# Side-chain choices in a minibinder against a halobacterial restriction endonuclease

The target, a restriction endonuclease from Halobacteria: MGSFATSVQASLRDQLAVRHPELEWETEYHIAGTPVDVAGTTDSHLYLLELEWRRADPADNAAKLFRHLDEETVEGTTVVLFQIFTEYYQLARGGVSSKRKNAEFVGRIATETIDQLTYRPVEFELDPPKRGADRPENWEEIADETAVRISNLISDDEPES

The starting design, a 72-residue minibinder: GYLAPFPPNYRFLERLMKKIKRKYIASGGDPALRKLFEEFKAFLFALAPGEEDVIFAFLASDSDSDDSDDDQ

The predicted pose of the binder on its target:
């Protein structure tokens, strides 16, 4: 993951920490030796953010994460995985690529079969620049808007948070 | 001989498919769960074209363990 994607992860972490100070926020959270980009935790909740910048197979990535979560999550802990897709996964005429559709289907299956686990796809409304290209000038606004959407989903999940 | 390992994430997904089948039976035949099971089966066959016999054999297995492909 390049330095721009790392900056986006840090921005999402920082923005969510402001909005949800009751959660402990960190980047590079490890599950069975596998890093997840951002995590927010309590004793009873685990909120995971995985930024899909340009990954060739986000469905396989989702399946891998769900396998580790199913194996490692303490009974009674609620887990939400936010898989965050850049505009790399959007089609020029509209709609989403099959790569994203496949990941969303894996997430639907996991939500139906793993009682502790909820999957939520989220859009990051930015086309990732080519390596070495300048960052889009509005990227911080996009990261803030994405964090707000995730924060609203977290608040809906926790009625007394 | 040694067979090429079946990807570990596919084995996990197939265990989830068995869980959907069990939920369908417990529900007394919920048509939404039946449809989901058939969609999931089609999804797995599309991921591994030409591996239908392996997928069918794995789905017929009564394994509850989180086996890796290396345990064959």
């Amino acid at each position: 993951m390049g330095s721009f994607a790392t900056s986006v992860q840090a921005s999402l972490r920082d923005q969510l920490a402001v909005r949800h100070p009751e959660l402990e926020w960190e980047t590079e959270y490890h599950i069975a030796g596998t890093p997840v980009d951002v995590a927010g935790t309590t004793d009873s909740h685990l909120y995971l953010l995985e930024l899909e910048w340009r990954r060739a197979d986000p469905a396989d990535n989702a399946a891998k994460l769900f396998r580790h979560l199913d194996e490692e999550t303490v009974e009674g802990t609620t887990v939400v995985l936010f898989q965050i897709f850049t505009e790399y996964y959007q089609l020029a005429r509209g709609g989403v690529s099959s790569k994203r559709k496949n990941a969303e289907f894996v997430g639907r299956i996991a939500t139906e079969t793993i009682d502790q686990l909820t999957y939520r796809p989220v859009e990051f409304e930015l086309d990732p620049p080519k390596r070495g290209a300048d960052r889009p000038e509005n990227w911080e606004e996009i990261a803030d808007e994405t964090a707000v959407r995730i924060s609203n989903l977290i608040s809906d999940d926790e009625p007394e948070s | 001989g040694y067979l090429a390992p079946f990807p570990p994430n596919y084995r996990f997904l197939e265990r989830l498919m068995k869980k959907i089948k069990r939920k369908y039976i417990a529900s007394g035949g919920d048509p939404a769960l039946r449809k989901l099971f058939e969609e999931f089966k089609a999804f797995l066959f599309a991921l591994a074209p030409g591996e239908e016999d392996v997928i069918f054999a794995f789905l017929a297995s009564d394994s509850d363990s989180d086996d890796s492909d290396d345990d064959q």

The site spans two mostly helical stretches of the target. One carries Ala63 and Phe66 among the charged Asp60, Lys64, Arg67 and Asp70. The other offers the hydrophobic Phe105, Val106, Ile109 and Ile114, alongside Asn102, Arg108, Glu112 and Thr113. Binder helix 1 reaches both stretches, while helix 2 lies against the second.

All structures and outcomes here are computed predictions, untested by experiment. Each variant is made from, and compared with, the current lead, meaning the best design so far.

## The hydrophobic patch

The first variant combines F43G and D66R. Binder Phe43, in helix 2, rests on target Asn102, Phe105 and Val106, while binder Asp66 sits in a loop without a stable contact. Computed binding is about unchanged, and the starting design stays the lead. Glycine only grazes target Phe105, but binder Phe40 and Leu47 pick up contacts that may compensate for the missing ring.

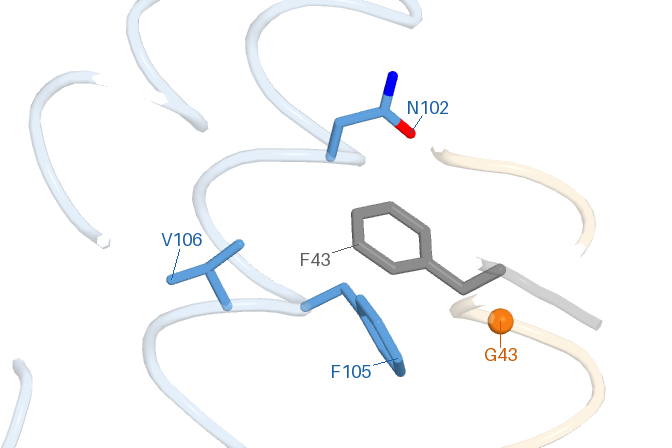
F43G beside target Asn102, Phe105 and Val106, with the old side chain gray, the new one orange and target residues blue. In every panel, a dashed line is a polar contact in that particular model; the description keeps to bonds found in a majority of the models.

Next come L16T and E39L. Binder Leu16, in helix 1, touches target Ile109, Thr113 and Ile114; binder Glu39, in helix 2, touches target Phe105 and forms a salt bridge with Arg108. Computed binding goes down sharply, and the binder cannot be placed reliably. Threonine is shorter and more polar than leucine and may cover the patch poorly, though either change could contribute.

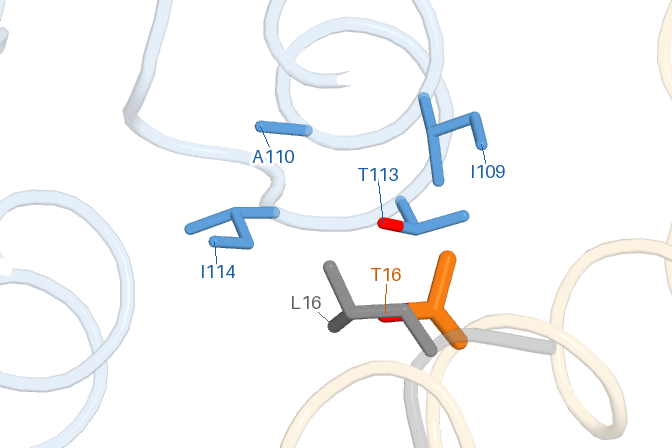
L16T with target Ile109, Ala110, Thr113 and Ile114.

E39H and F40I alter the same glutamate and its neighbor Phe40, which lies against target Phe105 and Ile109. This pair is predicted to weaken binding. No dependable bound arrangement emerges, so the loss of the aromatic ring or the salt bridge is only a possible cause.

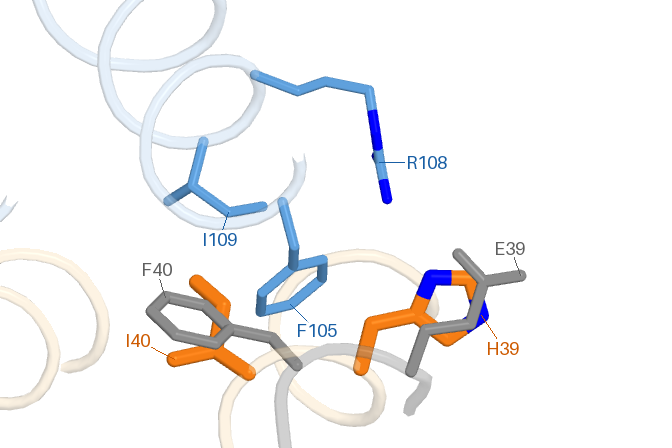
F40I and E39H with target Phe105, Arg108 and Ile109.

I20L changes a helix 1 isoleucine that touches target Ile109 and Thr113. Computed binding goes up greatly, and this variant becomes the current lead. Leu20 keeps only the Thr113 contact, while binder Leu33 now reaches target Glu112. Leucine branches farther from the backbone and favors helices more than isoleucine, which may help the binder settle against the site.

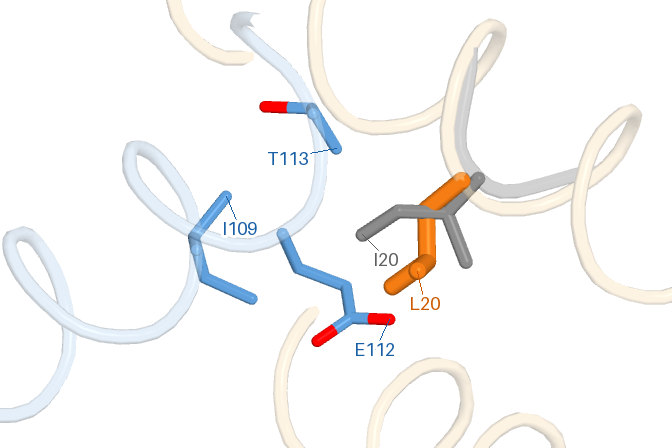
I20L with target Ile109, Glu112 and Thr113.

L16R and F43L replace binder Leu16, now on target Ile109 and Ile114, and binder Phe43, on target Asn102, Phe105 and Val106. The variant comes out far behind in the prediction, with an uncertain placement. Since position 43 tolerated glycine in an earlier pair, the likelier problem is arginine's charge against hydrophobic side chains.

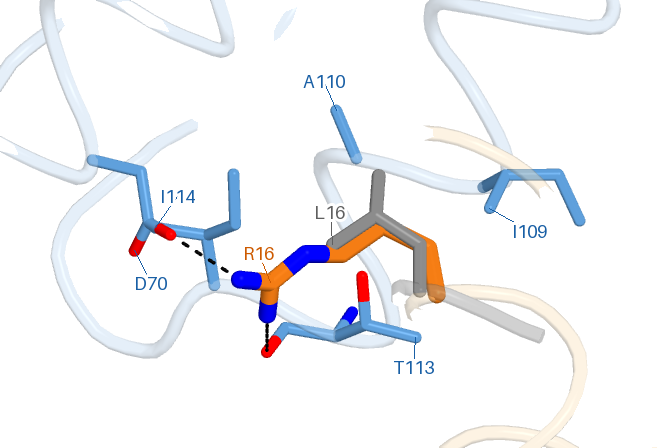
L16R with target Asp70, Ile109, Thr113 and Ile114.

## The charged borders

K23E and L33M change two binder residues that meet target Glu112. Lys23, in helix 1, hydrogen-bonds to its backbone and pairs with its charge, while Leu33 leans on it from helix 2. The pair is predicted to weaken binding greatly. Neither replacement holds a target contact. Putting an acid near another acid plausibly contributes, although the methionine's share is unknown.

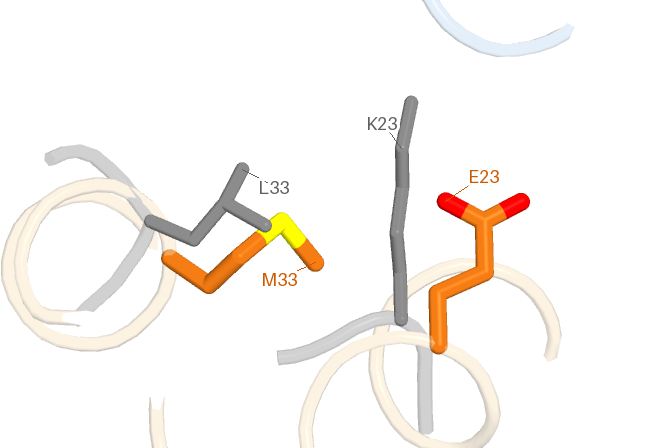
K23E and L33M, with the old binder superimposed on the new pose.

E14I and K19R both lie in helix 1, where Glu14 has no regular partner and Lys19 touches target Thr113. The variant comes out ahead in the prediction, so both changes join I20L in the current lead. Arg19 forms a salt bridge with target Asp70, and binder Phe12 and Leu13 gain contacts with target Ile114 and Val106, respectively. The new charge pair is a reasonable explanation, but Ile14, still off the interface, could help indirectly.

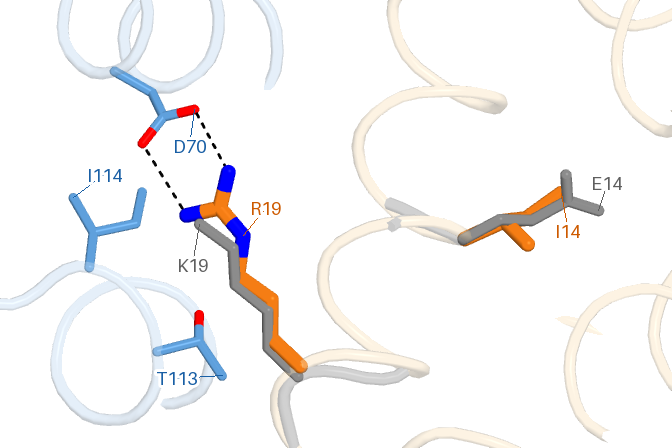
K19R and E14I with target Asp70, Thr113 and Ile114.

N9Q and F12E sit early in helix 1. Binder Asn9 hydrogen-bonds to target Asp60 and Arg67 and touches Ala63 and Lys64; binder Phe12 lies against target Phe66, Arg67, Asp70 and Ile114. Computed binding drops steeply, leaving no trustworthy model of the complex. Glutamine may be too long for the hydrogen bonds, and glutamate would replace a broad ring with a negative charge near target Asp70.

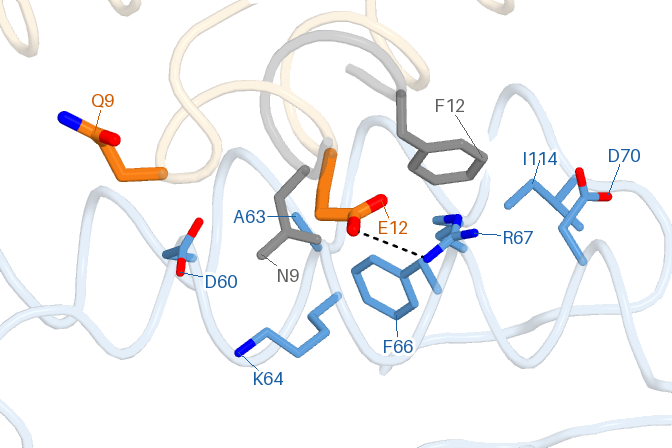
F12E and N9Q with target Asp60, Phe66, Arg67, Asp70 and their neighbors.

Y10M replaces a helix 1 tyrosine that has no lasting target contact. Computed binding holds about level, and the change is not kept. Methionine also stays off the target, which probably explains the tolerance.

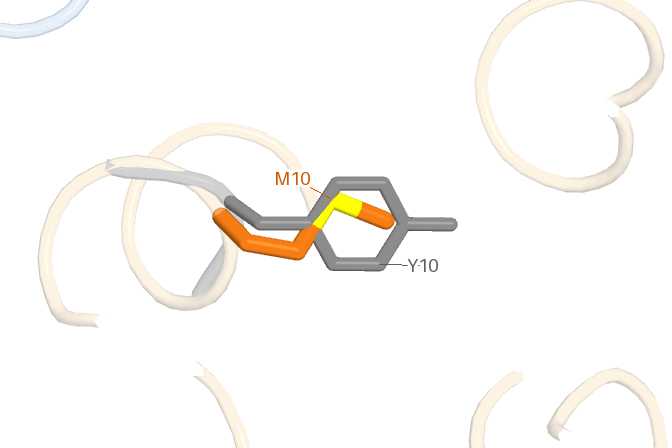
Y10M, with no target residue close enough to show.

L16E changes only the binder leucine on target Ile109 and Ile114. It is predicted to weaken binding severely. Glu16 still touches Ile114 and gains a hydrogen bond to target Thr113, but it loses Ile109 and lies near target Asp70. The hydrogen bond apparently cannot repay the charge repulsion and lost hydrophobic packing.

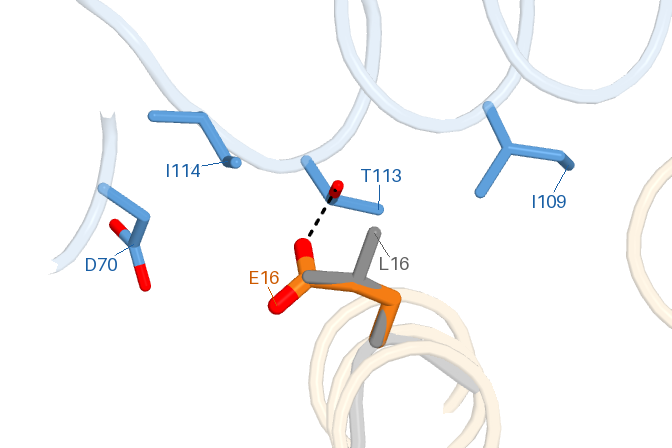
L16E with target Asp70, Ile109, Thr113 and Ile114.

N9R replaces the binder asparagine that links target Asp60 and Arg67. Computed binding goes down. Arginine forms a salt bridge with Asp60 but gives up target Ala63, Lys64 and Arg67. A short, neutral amide can both donate and accept hydrogen bonds, and seems better suited to this mix of charges.

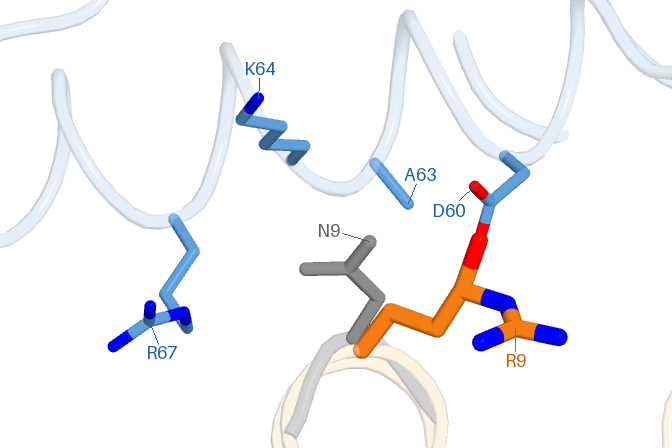
N9R with target Asp60, Ala63, Lys64 and Arg67.

## Helix 2 and its surroundings

E39W and F40V replace binder Glu39, which meets target Phe105 and Arg108, and binder Phe40, which meets target Phe105 and Ile109. The prediction puts this variant far behind. Trp39 retains only Phe105 and Val40 only Ile109, while binder Phe12 and Phe43 also lose contacts. Both variants with a smaller, branched residue at position 40 fare poorly, suggesting that its ring matters, though neither isolates it.

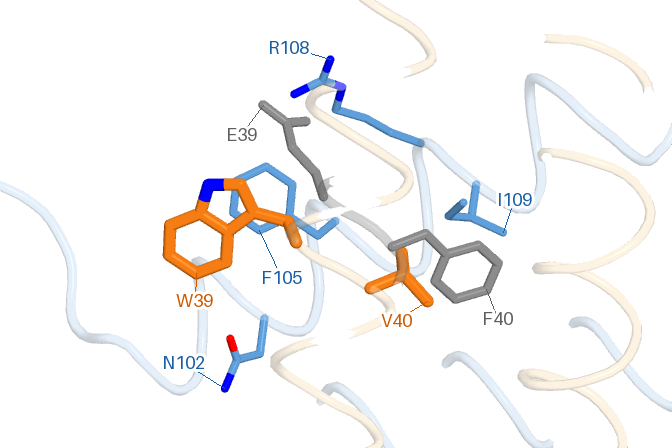
E39W and F40V with target Asn102, Phe105, Arg108 and Ile109.

L44N in helix 2 and D53A in helix 3 change residues with no consistent target contact. Together they are predicted to weaken binding. Neither new residue engages the target, yet packing shifts: helix 1 gains contacts at target Ile109 and Ala110, while binder Leu13, Phe40 and Phe43 lose target Ala63, Ile109 and Val106, respectively. The changes may disturb how the binder's own helices fit together.

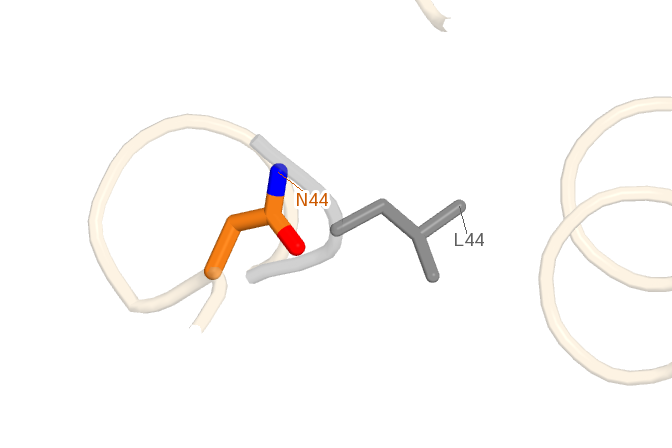
L44N, with no target residue near enough to draw.

L33I and E39Q alter the binder leucine on target Glu112 and the binder glutamate on target Phe105 and Arg108. The prediction is roughly a tie, so the current lead stands. Ile33 only brushes Glu112, and Gln39 keeps Phe105 without the salt bridge. That bridge therefore seems dispensable, casting more suspicion on the changes paired with position 39 earlier.

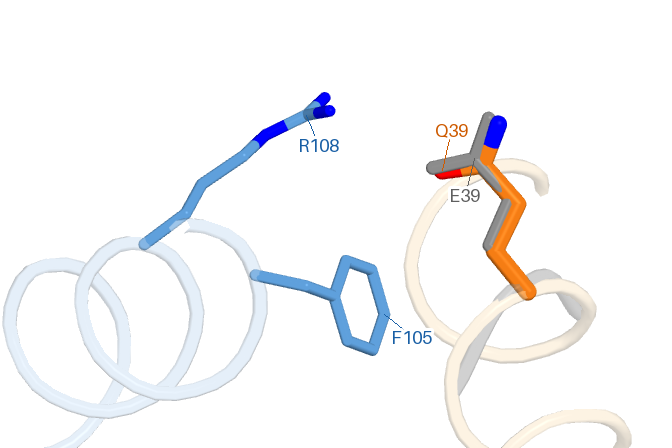
E39Q with target Phe105 and Arg108.

## Along helix 1

P8D replaces a binder proline that just grazes target Arg67. Computed binding hardly moves, and proline is retained. Asp8 rests against Arg67, while binder Leu13 loses target Val106, so a gain and a loss may cancel.

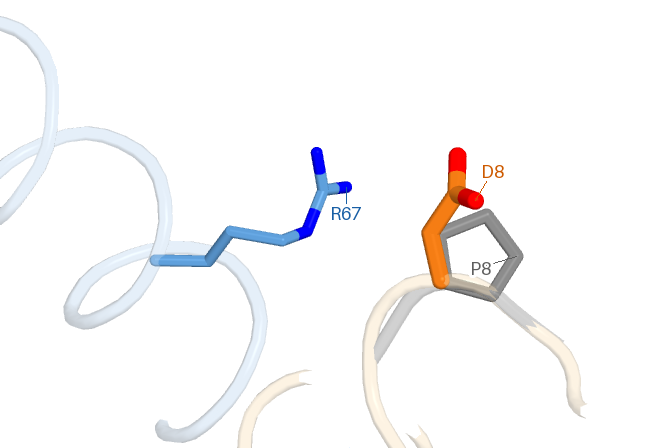
P8D with target Arg67.

L20R changes the binder leucine that touches target Thr113. This variant falls far behind in the prediction. Arg20 makes a salt bridge and a backbone hydrogen bond with target Glu112, but binder Lys23 loses its own bridge to that residue. Binder Leu33 also leaves Glu112, and Phe12 leaves target Ile114. The arginine appears to compete for a partner that is already engaged.

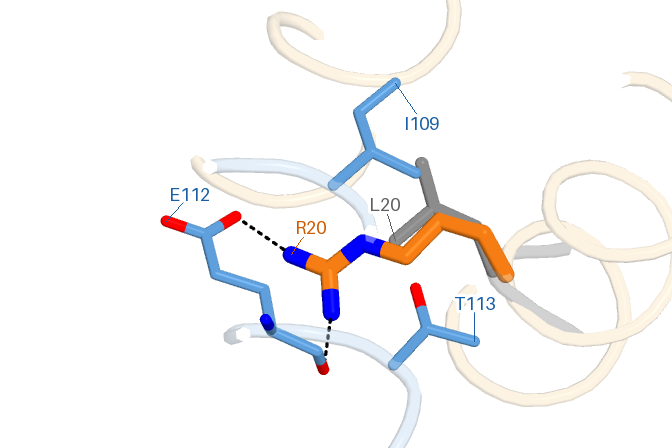
L20R with target Ile109, Glu112 and Thr113.

M17L in helix 1 and F56E in helix 3 replace residues without stable target partners. Computed binding goes up, and both changes enter the current lead. The contacts do not explain this: neither new residue engages the target, and binder Leu36 loses a contact with target Phe105. An effect on the binder's own fold is possible.

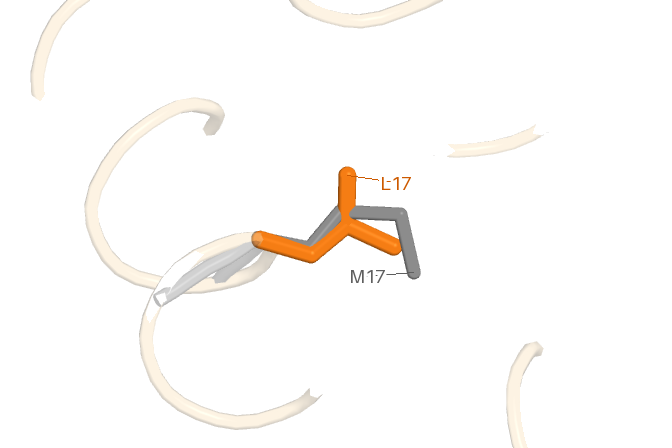
M17L, with no target residue close enough to appear.

L16H and K23H replace binder Leu16, on target Ile109 and Ile114, and binder Lys23, paired with target Glu112. Computed binding goes down by a wide margin. His16 hydrogen-bonds to target Thr113 and keeps Ile114 but loses Ile109. His23 touches Thr113 and keeps the backbone hydrogen bond to Glu112, without the salt bridge. Histidine, polar and mostly uncharged, probably substitutes poorly in either role.

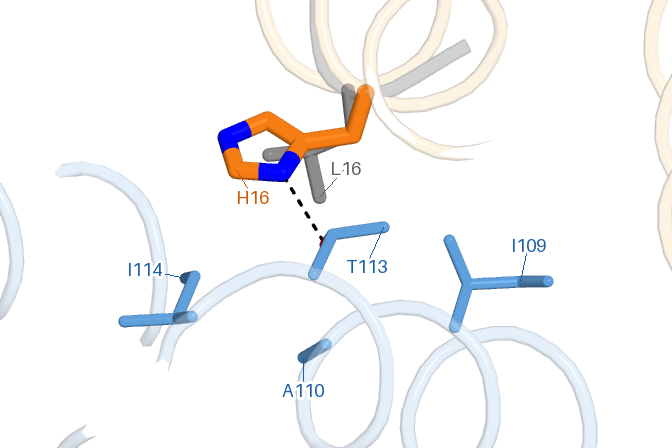
L16H with target Ile109, Ala110, Thr113 and Ile114.

L13W and K23N change binder Leu13, which touches target Ala63 and Val106, and again the lysine on target Glu112. The pair is predicted to weaken binding greatly. Trp13 keeps only Ala63, and Asn23 only the backbone hydrogen bond. Tryptophan may be too bulky here, and asparagine lacks lysine's charge, but their effects cannot be separated.

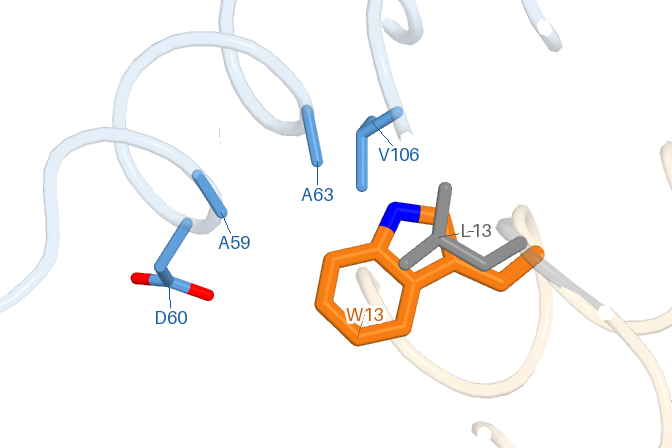
L13W with target Ala59, Asp60, Ala63 and Val106.

## The whole interface

The best design overall carries E14I, M17L, K19R, I20L and F56E. It comes out far ahead of the start in the prediction, and its interface is modelled with confidence.

Its sequence: GYLAPFPPNYRFLIRLLKRLKRKYIASGGDPALRKLFEEFKAFLFALAPGEEDVIEAFLASDSDSDDSDDDQ

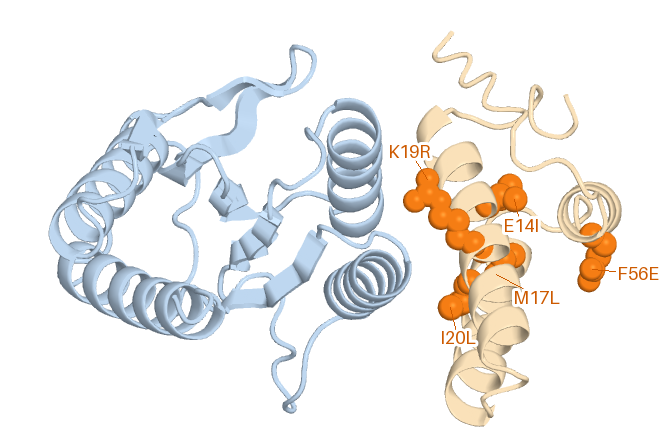
The final complex, with the target pale blue, the binder pale orange and side chains that differ from the start as orange spheres.

The predictions favor a hydrophobic center. On binder helix 1, Phe12 covers target Phe66 and its neighbors, Leu13 spans target Ala63 and Val106, and Leu16 meets target Ile109 and Ile114. At binder position 20, leucine is strongly preferred to isoleucine or arginine. Helix 2 adds Leu36, Phe40 and Phe43 around target Phe105 and Ile109, with the ring at 40 apparently more important than the one at 43.

At the borders, the predictions favor a short amide at binder position 9, between target Asp60 and Arg67, and positive side chains at binder positions 19 and 23, facing target Asp70 and Glu112. The evidence for those two charges comes from paired changes. Binder positions 8, 10 and 39 appear to allow some latitude.

The changes to avoid, as modelled, are polar or charged residues at binder position 16, acids facing target Asp70 or Glu112, and arginines that gain a salt bridge by displacing existing contacts. Extra bulk at binder position 13 and a polar residue at 44 also deserve caution.